# Fitting an antibody to an archaeal F420-dependent enzyme

The surface this binder covers combines a stretch of helix, several strands and their neighboring loops, with charged side chains scattered among nonpolar ones. It belongs to a PPOX class F420-dependent enzyme from Archaea, and the binder is an antibody Fv.

The target sequence, possibly one domain of the enzyme: MCYCKAAKMGMIREKVETFGFTENEMRYIMERRLGRIALVSNNQPHIVPITYEFDGSFFYLSGWNVEYGPSFCEVREKNNVTLLIDDLTSATLWVPRGIEIIGEAETIEKGDFQYMKITPRGKNSWGF

The starting heavy and light chains: VH: EVQLVQSGAEVKKPGESLKISCKGSGYTFTEYYLGWVRQMPGKGLEWMGYIYPKINFTRYSEKFKVQVTISADKSISTAYLQWSSLKASDTAMYYCAREGDPITHPGVLDVWGQGTLVTVSS VL: DIVMTQTPLSLSVTPGQPASISCRSSQSLVHINGRTYLHWYLQKPGQSPQLLIYEASKRASGVPDRFSGSGSGTDFTLKISRVEAEDVGVYYCMQSVEAPYTFGQGTKVEIK

The predicted pose of the binder on its target:
């Protein structure tokens, strides 16, 4: 029985139209600003800390690591990314919580700034 | 032009309920955070909280979290500030204020209503 | 909560002379994204507050260029190069780097 294959197949295309966050996930996302973005460039995974804003539909990333880091430059063309937002609900009990957001990133201009815009396509959360 | 028009002044007694309103016009109401700011007589400004109507998300200053309810009716572009039981210490001017674009101007209170004076006395 | 402290709390200025208001925060207002979440508001007598300066140094639409903001980190200054009669009122700094947003105590500016 191949449990790991079932987790991979459903996330890329067909389910985007029904995508949404639960109320608890939405509150978690809206109350935080720090995340970690993962991407692949030249067959090498990269993970960097970033800040984000969320408008209810899209994530917008900005900051020194995003704007001037090697990883941000490589996302200027559309790219598959994962945004992780996480913390511990209790440092002494190590009760993790978080949300993994799987999506596609592109560089955009908005106002006087450049942003990485992430279109969510999938999510996995824990600890809510 | 972007405008926030608030409901008129209120004179109430302690223990009464109250709901005051703030109607936005000249912009897409659901796309901007809308906050409430209190000014007690002769005092400075205090941020109370906001609502993001697009997703019905509210955030409160801890000082006000159990004292008031912030809500909105998207169909009429109106936000509300509501007390279930007023106290004399709630006597103040209450402003609604819109934040700028959530992405490009977060946390900038760029448009203010005219204020609603609430007087609570015996 | 981030504490915002303004000095002076009251200021009497001869018309045409400069004025300077200081705002200090208990924590840095510079976000990791490089932006500074410090804003200035003016409340003229009998009126609602109005945005004057956002992000420390950017003038809001319609604000005369005699108003300027500066500073970084925890120390910020609003300057009026030549005070006019219409500039009277109470000036507030506010931080929005984190909720709850917090205001300074206000600085009352009067013409002497």
């Amino acid at each position: 029985m191949c449990y790991c294959k079932a987790a991979k197949m459903g996330m890329i295309r067909e389910k985007v139209e029904t995508f949404g966050f639960t109320e608890n996930e939405m509150r978690y996302i809206m109350e935080r600003r720090l995340g970690r973005i993962a991407l692949v460039s030249n067959n090498q995974p990269h993970i960097v800390p970033i800040t984000y804003e969320f408008d209810g539909s899209f994530f917008y990333l900005s900051g020194w690591n995003v704007e001037y880091g090697p990883s941000f430059c490589e996302v200027r063309e559309k790219n598959n990314v994962t945004l992780l937002i996480d913390d511990l609900t209790s440092a002494t009990l190590w009760v993790p919580r978080g949300i993994e957001i799987i999506g596609e990133a592109e560089t955009i201009e908005k106002g006087d700034f450049q942003y990485m815009k992430i279109t969510p396509r999938g999510k996995n959360s824990w600890g809510f | 032009e972007v405008q926030l028009v608030q409901s008129g002044a209120e004179v109430k007694k302690p223990g009464e309920s109250l709901k005051i309103s703030c109607k936005g016009s000249g912009y897409t109401f659901t796309e901007y955070y809308l906050g409430w700011v209190r000014q007690m007589p002769g005092k400075g400004l205090e941020w109370m909280g906001y609502i993001y109507p697009k997703i019905n998300f509210t955030r409160y200053s801890e000082k006000f979290k159990v004292q008031v309810t912030i809500s909105a009716d998207k169909s009429i572009s109106t936000a509300y500030l509501q007390w279930s039981s007023l106290k004399a210490s709630d006597t103040a001017m209450y402003y609604c204020a819109r934040e700028g674009d959530p992405i490009t101007h977060p946390g900038v209170l760029d448009v203010w209503g005219q204020g609603t004076l609430v007087t609570v006395s015996s | 909560d981030i504490v915002m402290t303004q000095t002076p709390l009251s200021l009497s200025v001869t018309p045409g002379q400069p004025a300077s208001i200081s705002c200090r925060s208990s924590q840095s207002l510079v976000h990791i994204n490089g932006r500074t979440y410090l804003h200035w508001y003016l409340q003229k007598p009998g009126q609602s507050p109005q945005l004057l300066i956002y992000e420390a140094s950017k003038r809001a639409s319609g604000v005369p260029d005699r108003f300027s903001g500066s500073g970084s980190g925890t120390d910020f200054t609003l300057k009026i190069s030549r005070v006019e009669a219409e500039d009277v009122g109470v000036y507030y700094c506010m931080q929005s780097v984190e909720a709850p947003y917090t205001f300074g105590q206000g600085t009352k500016v009067e013409i002497k």

Residues are numbered sequentially along each chain, not by an antibody scheme. All structures and effects of swaps are computed, not measured. Each round alters the incumbent, the best design so far, and is judged against it.

## The heavy-chain loops

How would you evaluate heavy-chain I103→N + T104→Q: better binder, worse binder, or equivalent? A far worse binder, by prediction. In the incumbent, I103 of CDR-H3 rests against target E53, Y60, K110 and Y115, and its backbone hydrogen-bonds to Y115. T104 also touches K110. The variant cannot be placed reliably, so its contacts are unknown. An amide may suit those aromatic rings poorly, though either swap could be responsible.

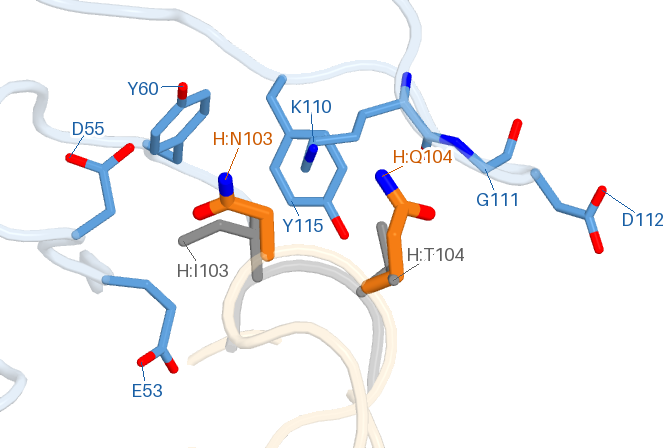
Heavy-chain I103→N + T104→Q laid onto the incumbent's pose, with old side chains gray, new ones orange, and target residues including Y60, K110 and Y115 blue. These views use one predicted model apiece and draw its polar contacts as dashes; the text counts only contacts that most of the models share.

Does heavy-chain Y52→N + K54→R give better affinity than the incumbent has? No, much poorer predicted affinity. Both original CDR-H2 residues hydrogen-bond to the backbone of target D55, and the tyrosine also lies against target M30 and D55. No dependable pose emerges afterward. Asparagine may be too short to replace the ring, or arginine may fit differently from lysine.

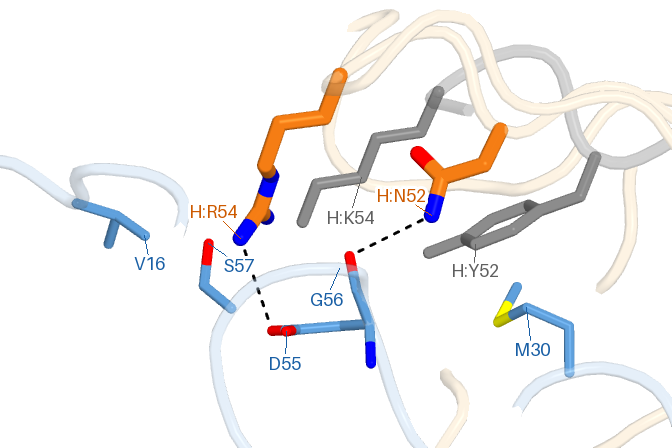
Heavy-chain Y52→N + K54→R beside target M30, D55 and G56.

Which bin takes heavy-chain Y33→N + I103→D: stronger binder, weaker binder, or no change? A much weaker binder, as modelled. The swaps remove a ring that leans on target M30 and introduce a negative charge where isoleucine meets target E53. Lost packing and charge repulsion are both plausible, but the new arrangement is too uncertain to tell.

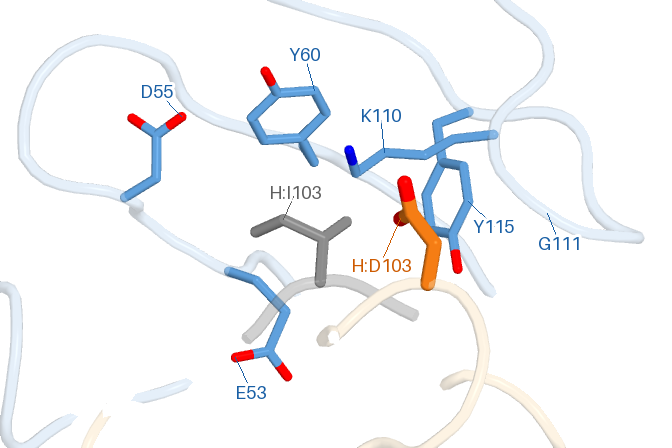
Heavy-chain I103→D laid onto the incumbent's pose near target E53, D55, Y60 and Y115.

Is heavy-chain I103→V likely to make the binder stickier? No, it is predicted to be less sticky. Valine keeps isoleucine's branched, nonpolar character but is one carbon smaller, so it may fill the space between target E53, Y60, K110 and Y115 less well. Without a trustworthy pose, that remains an inference.

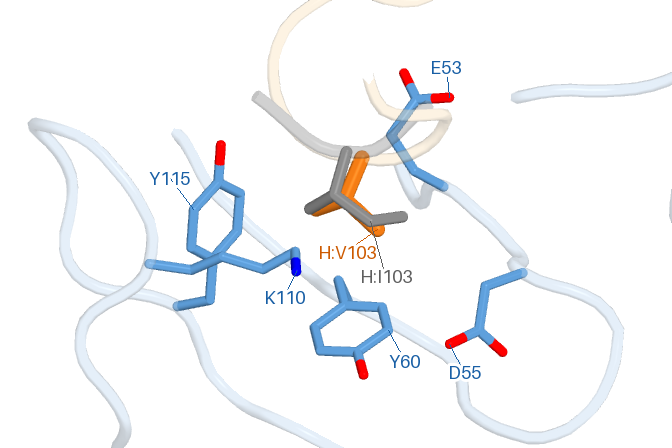
Heavy-chain I103→V among target E53, Y60, K110 and Y115.

Is heavy-chain Y52→F + T58→G a better binder, a worse one, or equivalent? Far worse, according to the prediction. Phenylalanine lacks the hydroxyl that probably bonds to the backbone of target D55. T58 only grazes target R27, but glycine there could loosen the loop. The variant's placement is unresolved, and neither swap can be blamed alone.

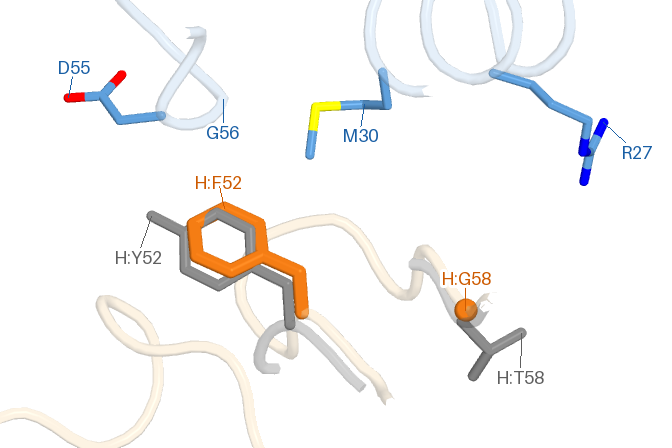
Heavy-chain Y52→F + T58→G near target R27, M30 and D55.

## The light chain beside target T51

Does light-chain I32→L improve on the incumbent's affinity? Yes, predicted affinity is far better, and L32 is carried forward. Both isomers sit against target T51, while heavy-chain Y52 loses its contact with target M30. These contacts do not explain so large a gain. Leucine branches farther from the backbone, which might let CDR-L1 settle more comfortably.

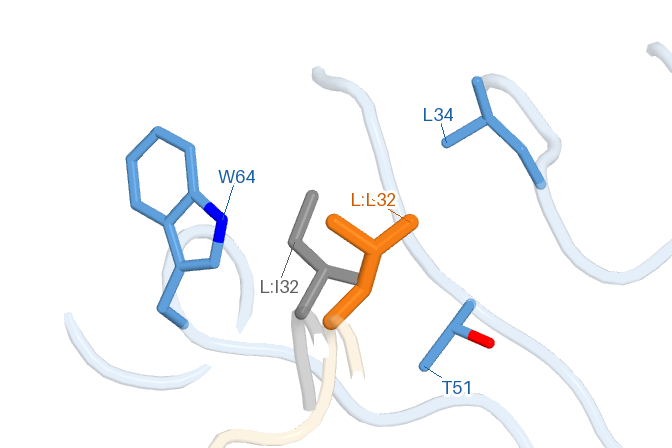
Light-chain I32→L with target L34, T51 and W64.

## The CDR3 loops and their neighbors

With light-chain L32 in place, where does heavy-chain I103→V belong: stronger, weaker, or no change? Weaker again, by prediction. This time the contacts can be read. Valine still meets target Y60, K110 and Y115 and keeps the backbone bond to Y115, but it no longer reaches E53. That supports the idea that the site prefers isoleucine's extra bulk.

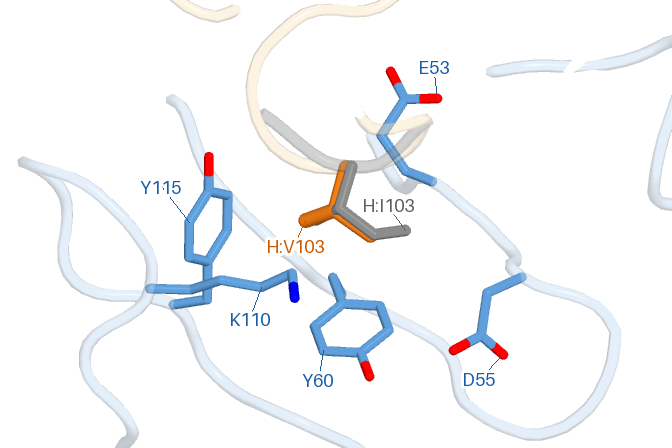
Heavy-chain I103→V beside target E53, Y60, K110 and Y115.

Is heavy-chain P102→I + light-chain V30→L likely to be stickier? No, expect it to be less sticky. Isoleucine presses on target E53, which proline only brushes, and heavy-chain F57 gains contact with target E31. Light-chain position 30 has no lasting contact either way. The added contacts do not account for the decline, which might reflect the loss of proline's rigidity or a disturbed light-chain loop.

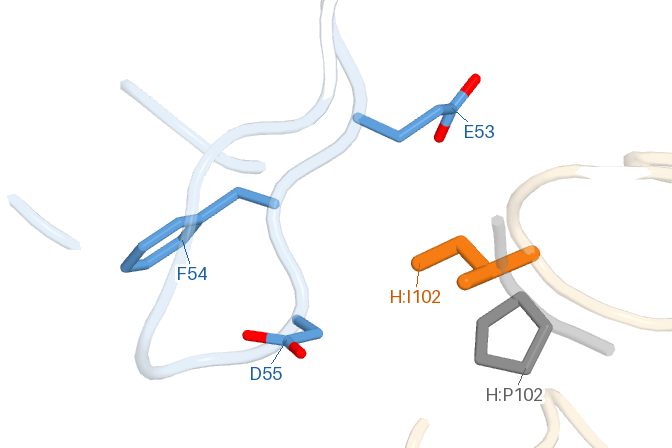
Heavy-chain P102→I near target E53, F54 and D55.

How does light-chain V97→I rate: better, worse, or equivalent? It is computed to bind far worse. Its backbone hydrogen bond to target R33 survives. Elsewhere, light-chain R35 leaves target F113 and bonds to target Y115, while light-chain Y37 comes against target R33. The extra carbon seems to shift neighboring contacts, but nothing here clearly explains the size of the drop.

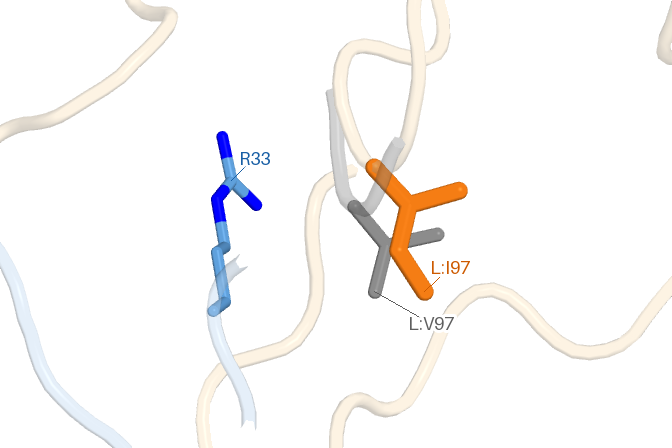
Light-chain V97→I beside target R33.

Does heavy-chain I55→V + I103→V give better affinity than the incumbent has? No, poorer modelled affinity. Position 55 keeps target M26 but loses M30, and position 103 again falls short of target E53. Heavy-chain Y52 regains M30 and heavy-chain K54 bonds to target S57, apparently without compensating. Since I103→V is unfavorable alone, the effect of I55→V stays unclear.

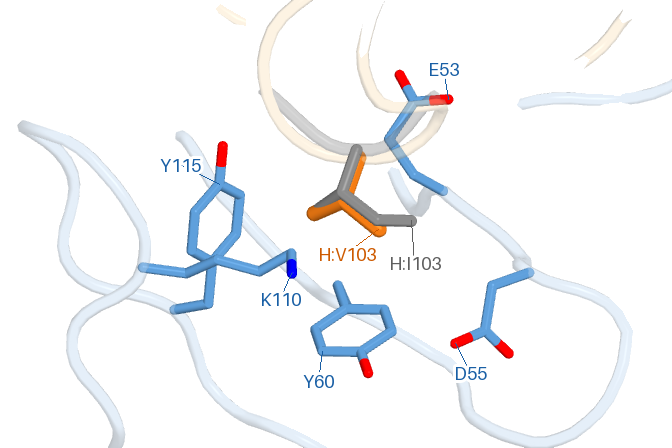
Heavy-chain I103→V with target E53, D55, Y60 and Y115.

## The light chain around target R33

Which bin fits light-chain H31→L + V97→I: stronger, weaker, or no change? A stronger binder, by prediction, and both swaps join the incumbent. Histidine touches target T51, whereas leucine lies against target R33, whose side chain offers a hydrocarbon stem. Position 97 keeps its backbone bond to R33.

The rearrangement spreads. Light-chain L32 moves from target T51 to the nonpolar P49 and I50, heavy-chain P106 meets target E53, and heavy-chain Y52 and K54 lose their bonds to the target D55 backbone. Because V97→I alone fares badly, L31 may outweigh it or change how it fits; H31→L is not tested separately.

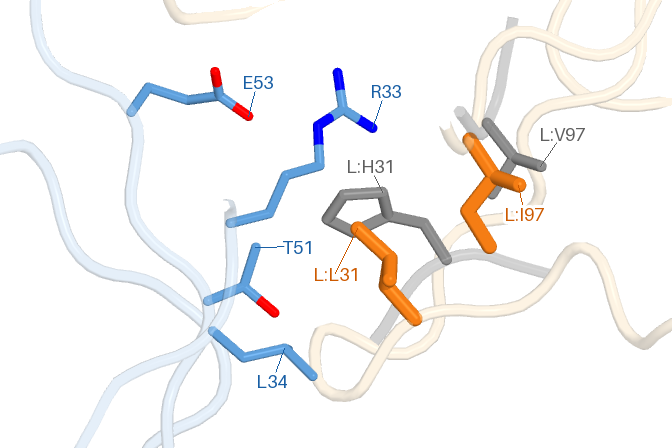
Light-chain H31→L + V97→I near target R33, L34, T51 and E53.

## Along the target's strands

Is heavy-chain T104→I likely to make the binder stickier? No, predicted stickiness is about unchanged, and the incumbent stays. Threonine now contacts target K110, F113 and Y115. Isoleucine keeps K110 and F113 but loses Y115, and the salt bridge from heavy-chain D101 to K110 disappears. A more nonpolar surface beside F113 may offset those losses.

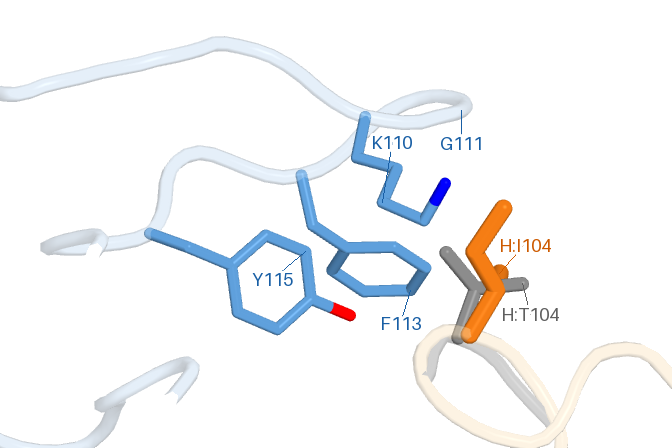
Heavy-chain T104→I beside target K110, F113 and Y115.

How would you judge light-chain N33→S: better, worse, or equivalent? A far worse binder, as computed. Asparagine nestles against target T51 and S62 and hydrogen-bonds to S62, while the shorter serine retains only T51. Light-chain R35 also trades target F113 for a salt bridge with target E53, and heavy-chain Y52 and K54 recover their bonds to the target D55 backbone. Those gains apparently cannot replace the amide's reach to S62.

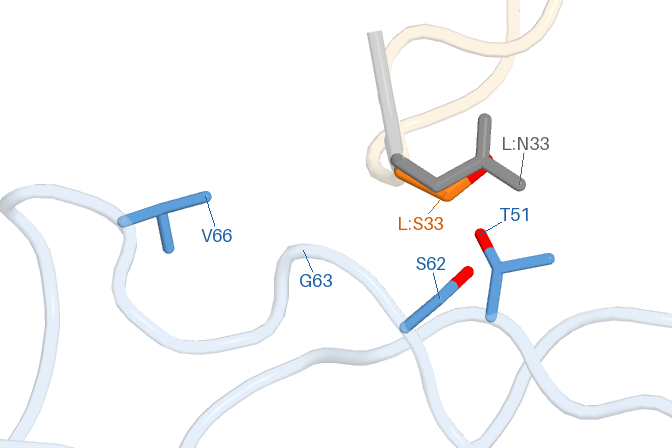
Light-chain N33→S near target T51, S62 and G63.

Does heavy-chain D101→E + T104→W raise affinity above the incumbent's? No, predicted affinity is about equal, so neither swap is kept. Glutamate preserves the charge but loses the salt bridge to target K110 and finds no stable partner. Position 104 leaves target K110, F113 and Y115 for target Y52, E53 and Y60.

Heavy-chain H105 gains a backbone bond to target R33, while heavy-chain I103 loses its bond to Y115. Heavy-chain P106 parts from E53, and light-chain R35 from F113. Tryptophan's broad ring may roughly repay what is given up.

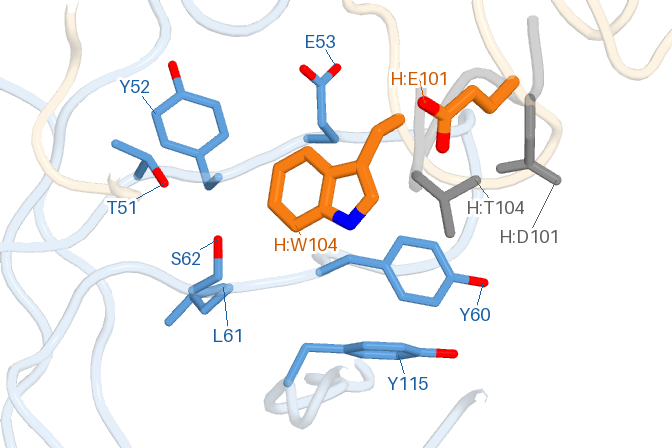
Heavy-chain D101→E + T104→W with target Y52, E53, Y60 and Y115.

## The whole interface

The best design carries light-chain H31→L + I32→L + V97→I and an unchanged heavy chain. Its interface is confidently modelled, and it is predicted to bind far better than the starting antibody.

Its sequences: VH: EVQLVQSGAEVKKPGESLKISCKGSGYTFTEYYLGWVRQMPGKGLEWMGYIYPKINFTRYSEKFKVQVTISADKSISTAYLQWSSLKASDTAMYYCAREGDPITHPGVLDVWGQGTLVTVSS VL: DIVMTQTPLSLSVTPGQPASISCRSSQSLVLLNGRTYLHWYLQKPGQSPQLLIYEASKRASGVPDRFSGSGSGTDFTLKISRVEAEDVGVYYCMQSIEAPYTFGQGTKVEIK

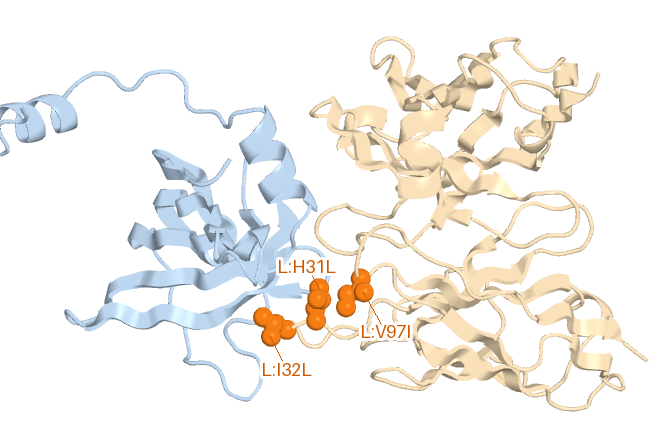
The final complex, with the target pale blue, the binder pale orange, and side chains that differ from the start as orange spheres.

On the light chain, the predictions favor leucines at 31 and 32, covering target R33 and the nonpolar L34, P49 and I50. Beside them, they favor an asparagine at 33 that can hydrogen-bond to target S62. Light-chain S96 and I97 hold target R33 through backbone bonds, though I97 is favored only in the company of L31.

On the heavy chain, they favor a full-sized isoleucine at 103 against target Y60, K110 and Y115. The best design also keeps aromatic or nonpolar Y33, I55 and F57 around target M30, and Y52 and K54 at target D55, although none is tested alone. Heavy-chain 104 tolerates larger side chains, and the D101 salt bridge appears replaceable.

The predictions argue against shortening heavy-chain I103 or light-chain N33, and against the paired swaps that put polar residues at heavy-chain 103 or replace heavy-chain Y52 or P102. They also warn against trusting added contacts alone, since a variant can gain hydrogen bonds and still be predicted to bind more weakly.